Antibody Fv variants against a glycerol dehydratase reactivase small subunit

The target was a glycerol dehydratase reactivase beta/small subunit family protein from Vallitalea.

Target sequence: MEHRRPEIHVCYSRQNKEYVKDILAGIEEEGLFSYSYETKDCDAITSAYEASESSLLGVGISVVNSHIVLHVSNLKVGEPLLKIDIADRSSFRVFGNNAARYVKGMPFKL

Starting Fv, numbered sequentially along each chain: VH: QITLKESGPTLVKPTQTLTLTCTVSGFSLTDYYVHWIRQPPGKALEWLGVIDLYGLESYNAAFMSRLTITKDNSKNQVVLTMNNMDPVDTATYYCARITRDDGNLDYWGQGTLVTVSS VL: DIQMTQSPSSLSASVGDRVTITCKASQDIYFYLAWYQQKPGKAPKLLIYDTSNRYTGVPDRFSGSGYGTDFTFTISSLQPEDIATYFCQQSDSFSLTFGQGTKLEIK

The predicted pose of the binder on its target:
């Protein structure tokens, strides 16, 4: 779905909905907007890429199955920018920060 | 004709590593996901893990420290490796296909019984 | 994990009987539920997906219904070849979970 505002798009599988909030908060902390939507797709890399293509900022995140993937529309589908395991709960906020920092051309947080 | 077939050892000693190969035919591993599922004798099916179209693995948390799933699209093979086998891991092991959008396990292999015994 | 609880665990019925099996999920899984048939020594066979859709080649006597947490599988007129274990499976989560099964026997 195409959105009218420049937002980072975040797609999630239904069972992962509760995990999305920390990622969105990380994006907001860096001063960007986000749009989240549910997907039934079980492929984290493809979902993140599709989210990046629907984003006016060209940046998408998927929270699908056991993976969180940051993708960018000008990369090859099979070569996402970042990925973490959903078990790494302490990293979600920083993952959101880094998605926004990519858009702004800023160095990633450690 | 769409088929999946599990192959590998049927007897494994405790602490050994199990390696099972699922060979698929009639579809491409670039189009469909393959899951590994097991069924202990007389018990419910247990999902073990899945490998997606681009090779990302997801595992059942109860087994994830002992599991590795890999695939080779050109050989039509998905491989399950399970470390540190125990007699409680005795089960029939299946591979099964799922479509990306539906969540349905529409084609299953015949299964292979793996016995873990001294 | 989403727990799937079936009842009954076993069932005896006569040819021609209507058979009903229920499946309860520990949380809302919407309509993402499948039913399988498994005969002894064989792999499971998909019968019903997304609660009520019959898979290709599945006879009309097999049906499913439900939503949310409570689901029902029905065989409208039991046939001799229907002797099997039947189980449900949720697909709302990628971490698939299965009911413990209902063993169906002919009287």
């Amino acid at each position: 779905m195409e959105h009218r505002r420049p937002e980072i798009h975040v797609c999630y599988s239904r069972q992962n909905k509760e995990y999305v909030k920390d990622i969105l908060a990380g994006i907001e902390e860096e001063g960007l907007f986000s749009y989240s939507y549910e997907t039934k797709d079980c492929d984290a890399i493809t979902s993140a890429y599709e989210a990046s293509e629907s984003s006016l900022l060209g940046v998408g995140i998927s929270v699908v199955n056991s993976h969180i993937v940051l993708h960018v529309s000008n990369l090859k589908v099979g070569e996402p920018l970042l990925k973490i395991d959903i078990a790494d709960r302490s990293s979600f906020r920083v993952f959101g920060n880094n998605a926004a920092r990519y858009v702004k051309g800023m160095p990633f947080k450690l | 004709q769409i088929t999946l077939k599990e192959s590998g050892p049927t007897l494994v000693k405790p602490t050994q590593t199990l390696t099972l190969t699922c060979t698929v035919s009639g579809f491409s591993l670039t189009d469909y996901y393959v899951h590994w599922i097991r069924q202990p004798p007389g018990k419910a099916l247990e999902w073990l893990g899945v490998i997606d179209l681009y090779g990302l693995e997801s595992y059942n948390a109860a087994f994830m420290s002992r599991l590795t799933i890999t695939k080779d699209n050109s050989k039509n093979q998905v491989v399950l490796t399970m470390n540190n086998m125990d007699p409680v891991d005795t089960a029939t092991y299946y591979c099964a296909r799922i479509t990306r959008d539906d969540g349905n396990l529409d084609y299953w292999g015949q299964g292979t019984l793996v016995t873990v015994s001294s | 994990d989403i727990q799937m609880t079936q009842s009954p665990s076993s069932l005896s019925a006569s040819v021609g009987d209507r058979v009903t099996i229920t499946c309860k999920a520990s949380q809302d899984i919407y309509f993402y539920l499948a039913w399988y048939q498994q005969k002894p020594g064989k792999a499971p066979k998909l019968l019903i997906y997304d609660t009520s859709n019959r898979y290709t080649g599945v006879p009309d006597r097999f049906s499913g219904s439900g939503y949310g947490t409570d689901f029902t599988f029905t065989i409208s007129s039991l046939q001799p070849e229907d002797i099997a274990t039947y189980f449900c499976q949720q697909s709302d989560s990628f971490s698939l979970t299965f009911g413990q099964g209902t063993k169906l026997e002919i009287k």

All structures and binding changes here were predicted by computation rather than measured.

1. The first mutant changed heavy-chain Leu56 to Lys. The leucine rested against target Ile45, His67 and Lys83. With lysine introduced, predicted affinity fell. The complex could not be modelled reliably, but a positive charge would plausibly be unwelcome beside the target's nonpolar Ile45 and positive Lys83.

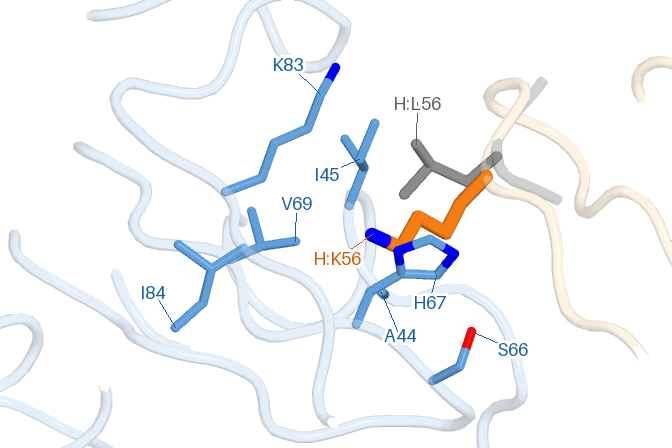
Heavy-chain Leu56 to Lys, overlaid on the earlier pose near target Ile45, His67 and Lys83, with the old side chain gray, the new one orange and target residues blue. In every panel, a dashed line is a polar contact in that particular model; some don't hold up in repeat predictions, and the text doesn't count them.

2. Light-chain Ser93 to Asp replaced a side chain that touched target Gln15. The result was a better predicted binder, which became the baseline. The aspartate still touched Gln15, while light-chain Gln27 gained a hydrogen bond to that residue and heavy-chain Arg100 came against target Asp43. These added contacts may explain the gain, perhaps helped by more negative charge in the region of target Arg14.

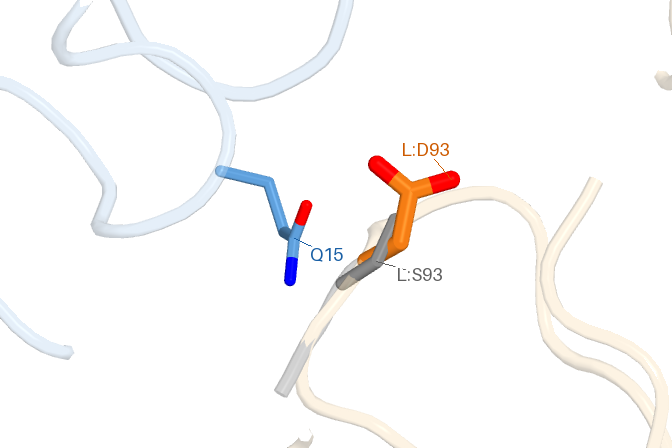
Light-chain Ser93 to Asp, with target Gln15.

3. Next came light-chain Asp92 to Trp. The aspartate lay against target Arg14 and Gln15, forming a salt bridge with the first and a hydrogen bond with the second. For this mutant, computed affinity declined sharply. No dependable pose emerged, though tryptophan cannot form that salt bridge and may have been too bulky for this polar spot.

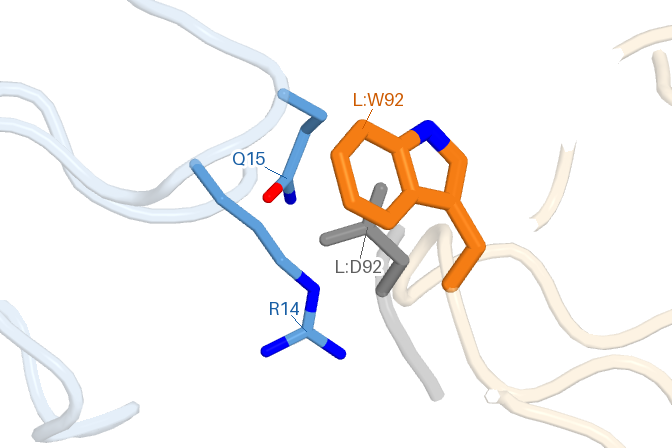
Light-chain Asp92 to Trp, with target Arg14 and Gln15.

4. Light-chain Asp28 to Glu lengthened another side chain that formed a salt bridge with target Arg14. With glutamate in place, modelled affinity fell. The new residue made no consistent target contact. Light-chain Asp92 no longer nestled against target Arg14 and Gln15, and heavy-chain Arg100 left target Asp43, although the backbone of light-chain Ser91 gained a hydrogen bond to target Lys40. Since the charge was unchanged, the extra methylene probably misplaced the carboxylate.

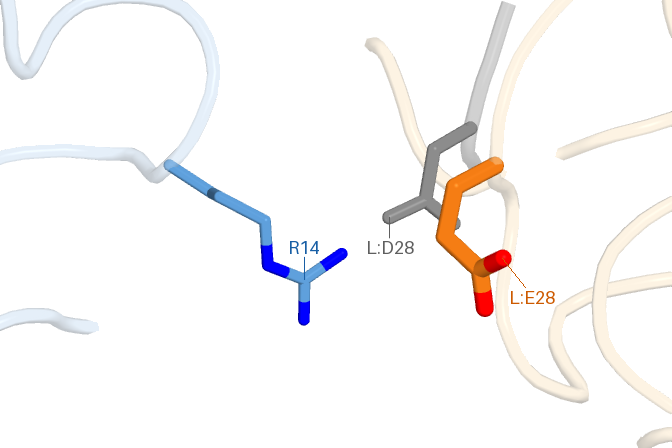
Light-chain Asp28 to Glu, with target Arg14.

5. Light-chain Asp93 to Tyr exchanged the aspartate beside target Gln15 for an aromatic residue. This gave a far worse predicted binder. Its placement on the target was too uncertain to read contacts from. Neutral serine had been tolerated here, so the ring's bulk likely mattered beyond the loss of charge.

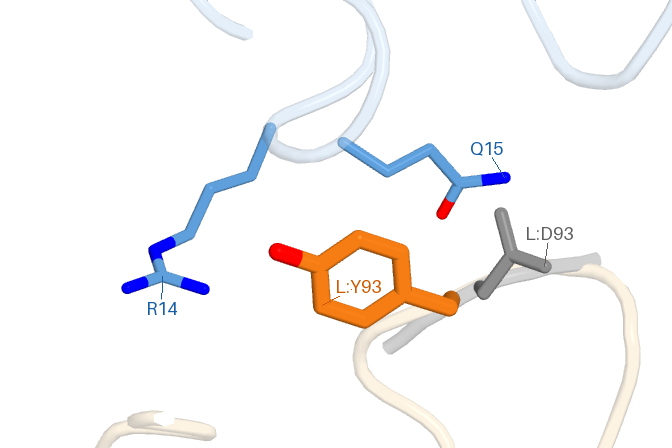
Light-chain Asp93 to Tyr, with target Arg14 and Gln15.

6. Heavy-chain Asp101 to Lys reversed a charge in CDR-H3, where the aspartate sat close to the similarly charged target Asp41. For the lysine mutant, expected affinity declined. The new side chain only grazed target Lys40, to which the light-chain Ser91 backbone gained a hydrogen bond. No salt bridge with target Asp41 appeared, so the substitution may simply have traded one repulsion for another.

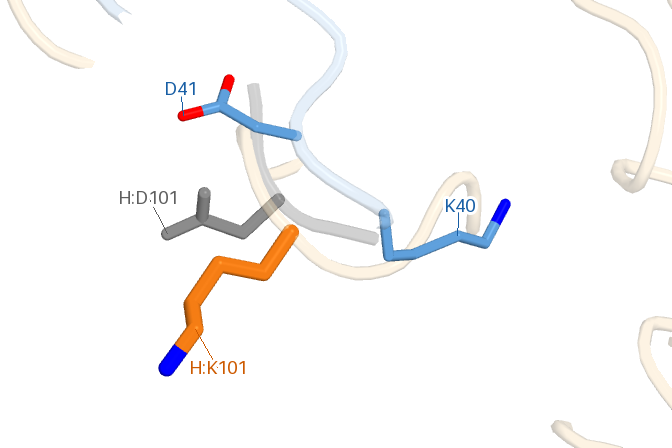
Heavy-chain Asp101 to Lys, with target Lys40 and Asp41.

7. Heavy-chain Leu56 to Phe put a ring where leucine met target Ile45, His67 and Lys83. With phenylalanine introduced, predicted affinity fell steeply, and there was no trustworthy bound arrangement. Taken with the lysine result, this suggested that the site needed leucine's size and shape as well as its nonpolar character.

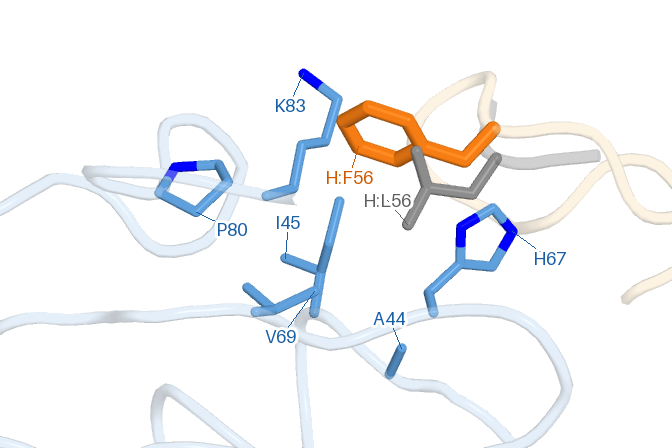
Heavy-chain Leu56 to Phe, overlaid on the earlier pose near target Ile45, His67, Val69 and Lys83.

8. Heavy-chain Tyr33 to Leu altered CDR-H1. The tyrosine lay against target Cys42 and Asp43, hydrogen bonding to both backbones and to the Asp43 side chain. The prediction was a better binder, and this became the baseline, with light-chain Asp93 retained. Leucine touched only target Cys42, while heavy-chain Ser58 gained a hydrogen bond to the backbone of target Ser66. The smaller residue may have let the heavy chain settle more favorably, and the tyrosine's hydrogen bonds may have done little more than replace bonds to water.

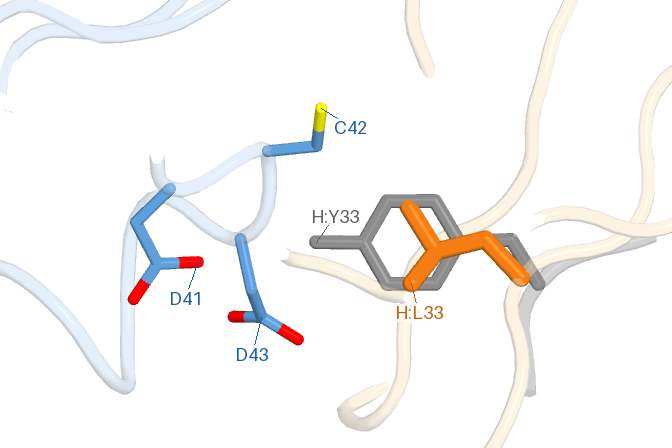
Heavy-chain Tyr33 to Leu, with target Asp41, Cys42 and Asp43.

9. Light-chain Asp28 to His followed. In this baseline, the aspartate formed its salt bridge with target Arg14, and its backbone hydrogen bonded to target Arg14 and Gln15. For the histidine mutant, computed affinity declined. Of those interactions, only the backbone bond to Arg14 survived. Light-chain Asp92 also lost its close fit against that arginine, while the light-chain Ser91 backbone picked up a bond to target Lys40. The missing salt bridge was the likely cost.

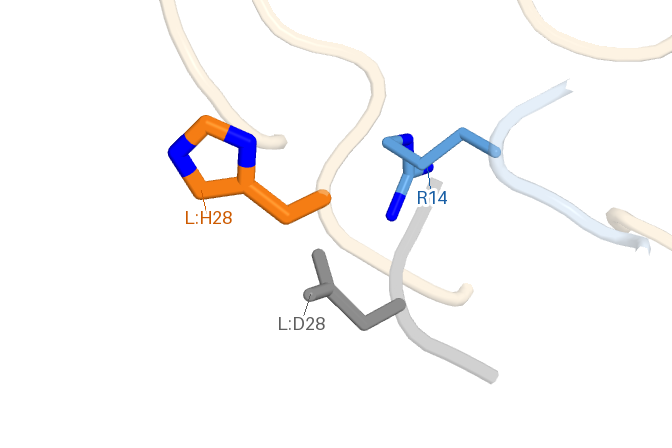
Light-chain Asp28 to His, with target Arg14.

10. Light-chain Asp28 to Tyr placed a larger ring at the same contact with target Arg14 and Gln15. With tyrosine there, modelled affinity dropped a long way. The ring found no stable partner on the target, and light-chain Asp92 lost its snug contact with both residues. Added bulk on top of the lost charge probably unsettled the whole patch.

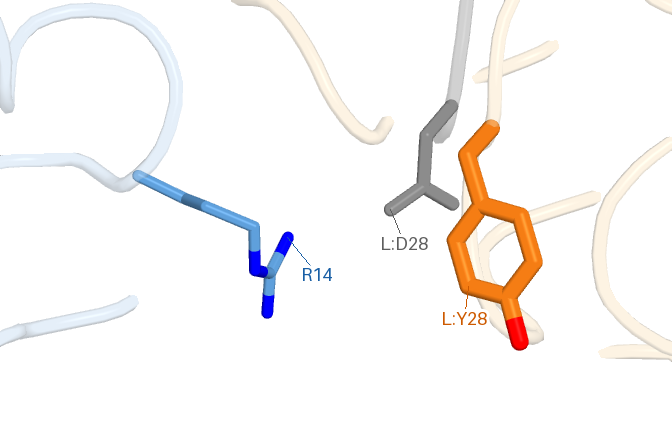
Light-chain Asp28 to Tyr, with target Arg14.

11. Heavy-chain Ser58 to Gly removed a side chain in CDR-H2. The serine hydrogen bonded to target His67 and to both the backbone and side chain of target Ser66. The outcome was a worse predicted binder. Glycine merely brushed Ser66 and made none of those bonds, which pointed to the missing hydroxyl, although a more flexible loop could also have contributed.

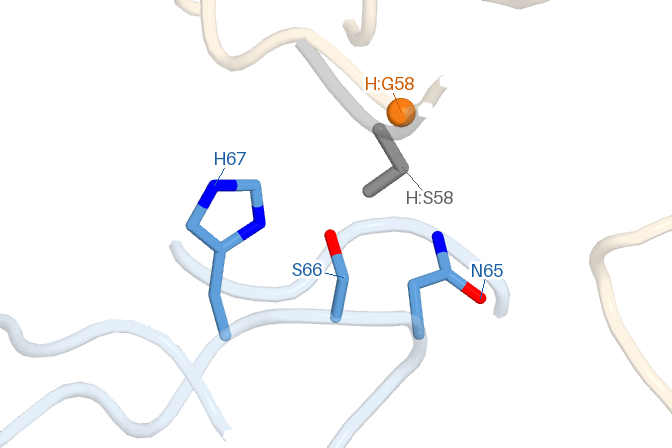
Heavy-chain Ser58 to Gly, with target Asn65, Ser66 and His67.

12. Light-chain Ile29 to Glu changed a residue in only glancing contact with target Arg14. For this mutant, expected affinity declined greatly. The Fv could not be placed with confidence, and so small a contact did not explain the loss. This position usually points inward to support CDR-L1, so a charge there may have distorted the loop.

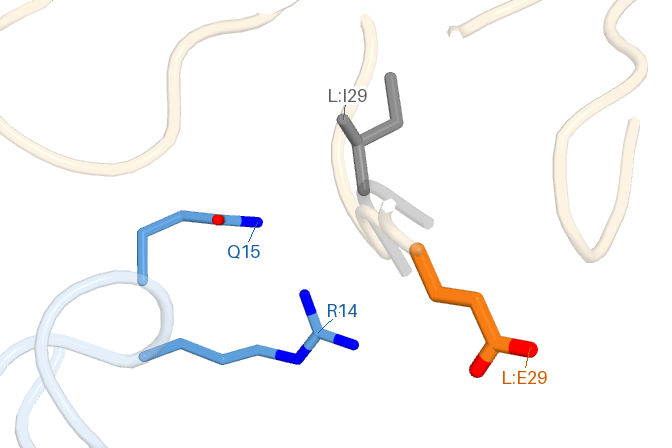
Light-chain Ile29 to Glu, overlaid on the earlier pose near target Arg14 and Gln15.

13. Light-chain Tyr32 to Trp enlarged the ring lying against target Lys40. With tryptophan introduced, predicted affinity held about steady, and the baseline kept tyrosine. The new ring met the same lysine, suggesting that either aromatic face could accommodate its long, positively charged side chain.

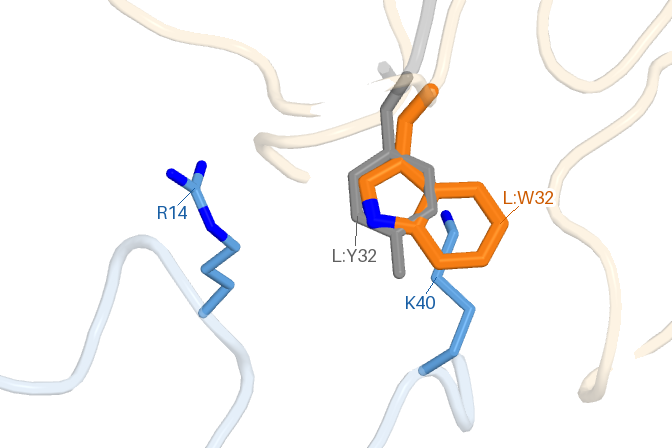
Light-chain Tyr32 to Trp, with target Arg14 and Lys40.

14. Heavy-chain Asp52 to Leu replaced an acidic residue that touched target Asp43, with the two negative charges close together. This made a much worse binder in the prediction, with no reliable pose to inspect. The original contacts did not explain why. The aspartate may have helped shape CDR-H2, or leucine may have fitted poorly against a polar surface.

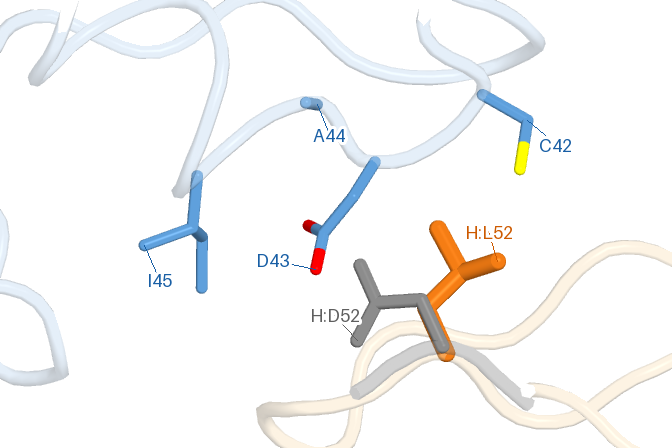
Heavy-chain Asp52 to Leu, overlaid on the earlier pose near target Cys42, Asp43, Ala44 and Ile45.

15. Heavy-chain Ile98 to Asn put a polar residue in CDR-H3, where isoleucine only just reached target Cys42. For the asparagine mutant, computed affinity improved greatly, and it became the baseline. Asparagine made similarly faint contact with Cys42, so direct contact did not account for the gain. An effect on the shape of the loop carrying heavy-chain Arg100 was one possibility.

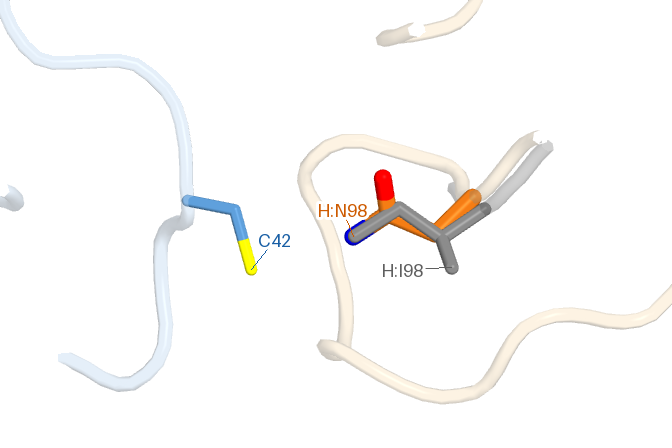
Heavy-chain Ile98 to Asn, with target Cys42.

The best design overall combined light-chain Ser93 to Asp, heavy-chain Tyr33 to Leu and heavy-chain Ile98 to Asn. It was predicted to bind far better than the starting Fv, and its interface was modelled with confidence.

Final sequence: VH: QITLKESGPTLVKPTQTLTLTCTVSGFSLTDYLVHWIRQPPGKALEWLGVIDLYGLESYNAAFMSRLTITKDNSKNQVVLTMNNMDPVDTATYYCARNTRDDGNLDYWGQGTLVTVSS VL: DIQMTQSPSSLSASVGDRVTITCKASQDIYFYLAWYQQKPGKAPKLLIYDTSNRYTGVPDRFSGSGYGTDFTFTISSLQPEDIATYFCQQSDDFSLTFGQGTKLEIK

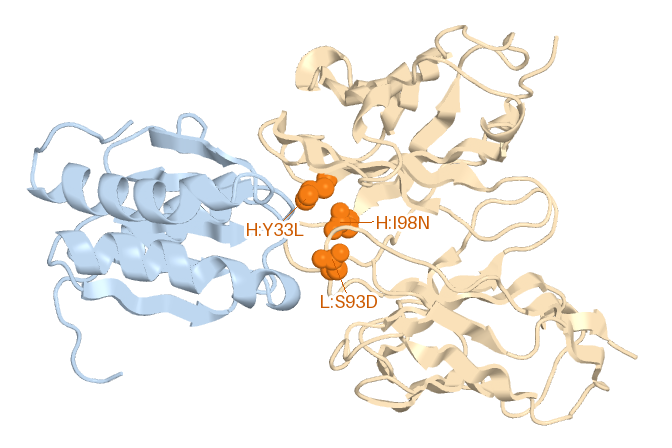
The final complex, with the target pale blue, the binder pale orange and side chains that differ from the start as orange spheres.

On the light chain, the predictions favored short acidic side chains around target Arg14 and Gln15. Light-chain Asp28 and Asp92 supplied the salt bridges, with Asp93 beside the glutamine. A large aromatic at any of these positions was very costly, and even glutamate fell short at 28. Light-chain position 32 accepted either tyrosine or tryptophan against target Lys40.

On the heavy chain, they favored leucine at 33 against target Cys42, leucine at 56 against target Ile45, His67 and Lys83, and a serine at 58 to hydrogen bond with target Ser66 and His67. Asparagine was strongly preferred over isoleucine at heavy-chain 98. Other interface residues were never varied, so their preferences remained open. These included heavy-chain Arg100, which formed salt bridges with target Asp41 and Glu50, and the aromatic heavy-chain Tyr54 and light-chain Tyr30 and Phe94.

The predictions argued against lysine or phenylalanine at heavy-chain 56, glycine at heavy-chain 58 and glutamate in place of light-chain Ile29. They also favored keeping heavy-chain Asp52 and Asp101 over the replacements tried, even though both sat near acidic target residues.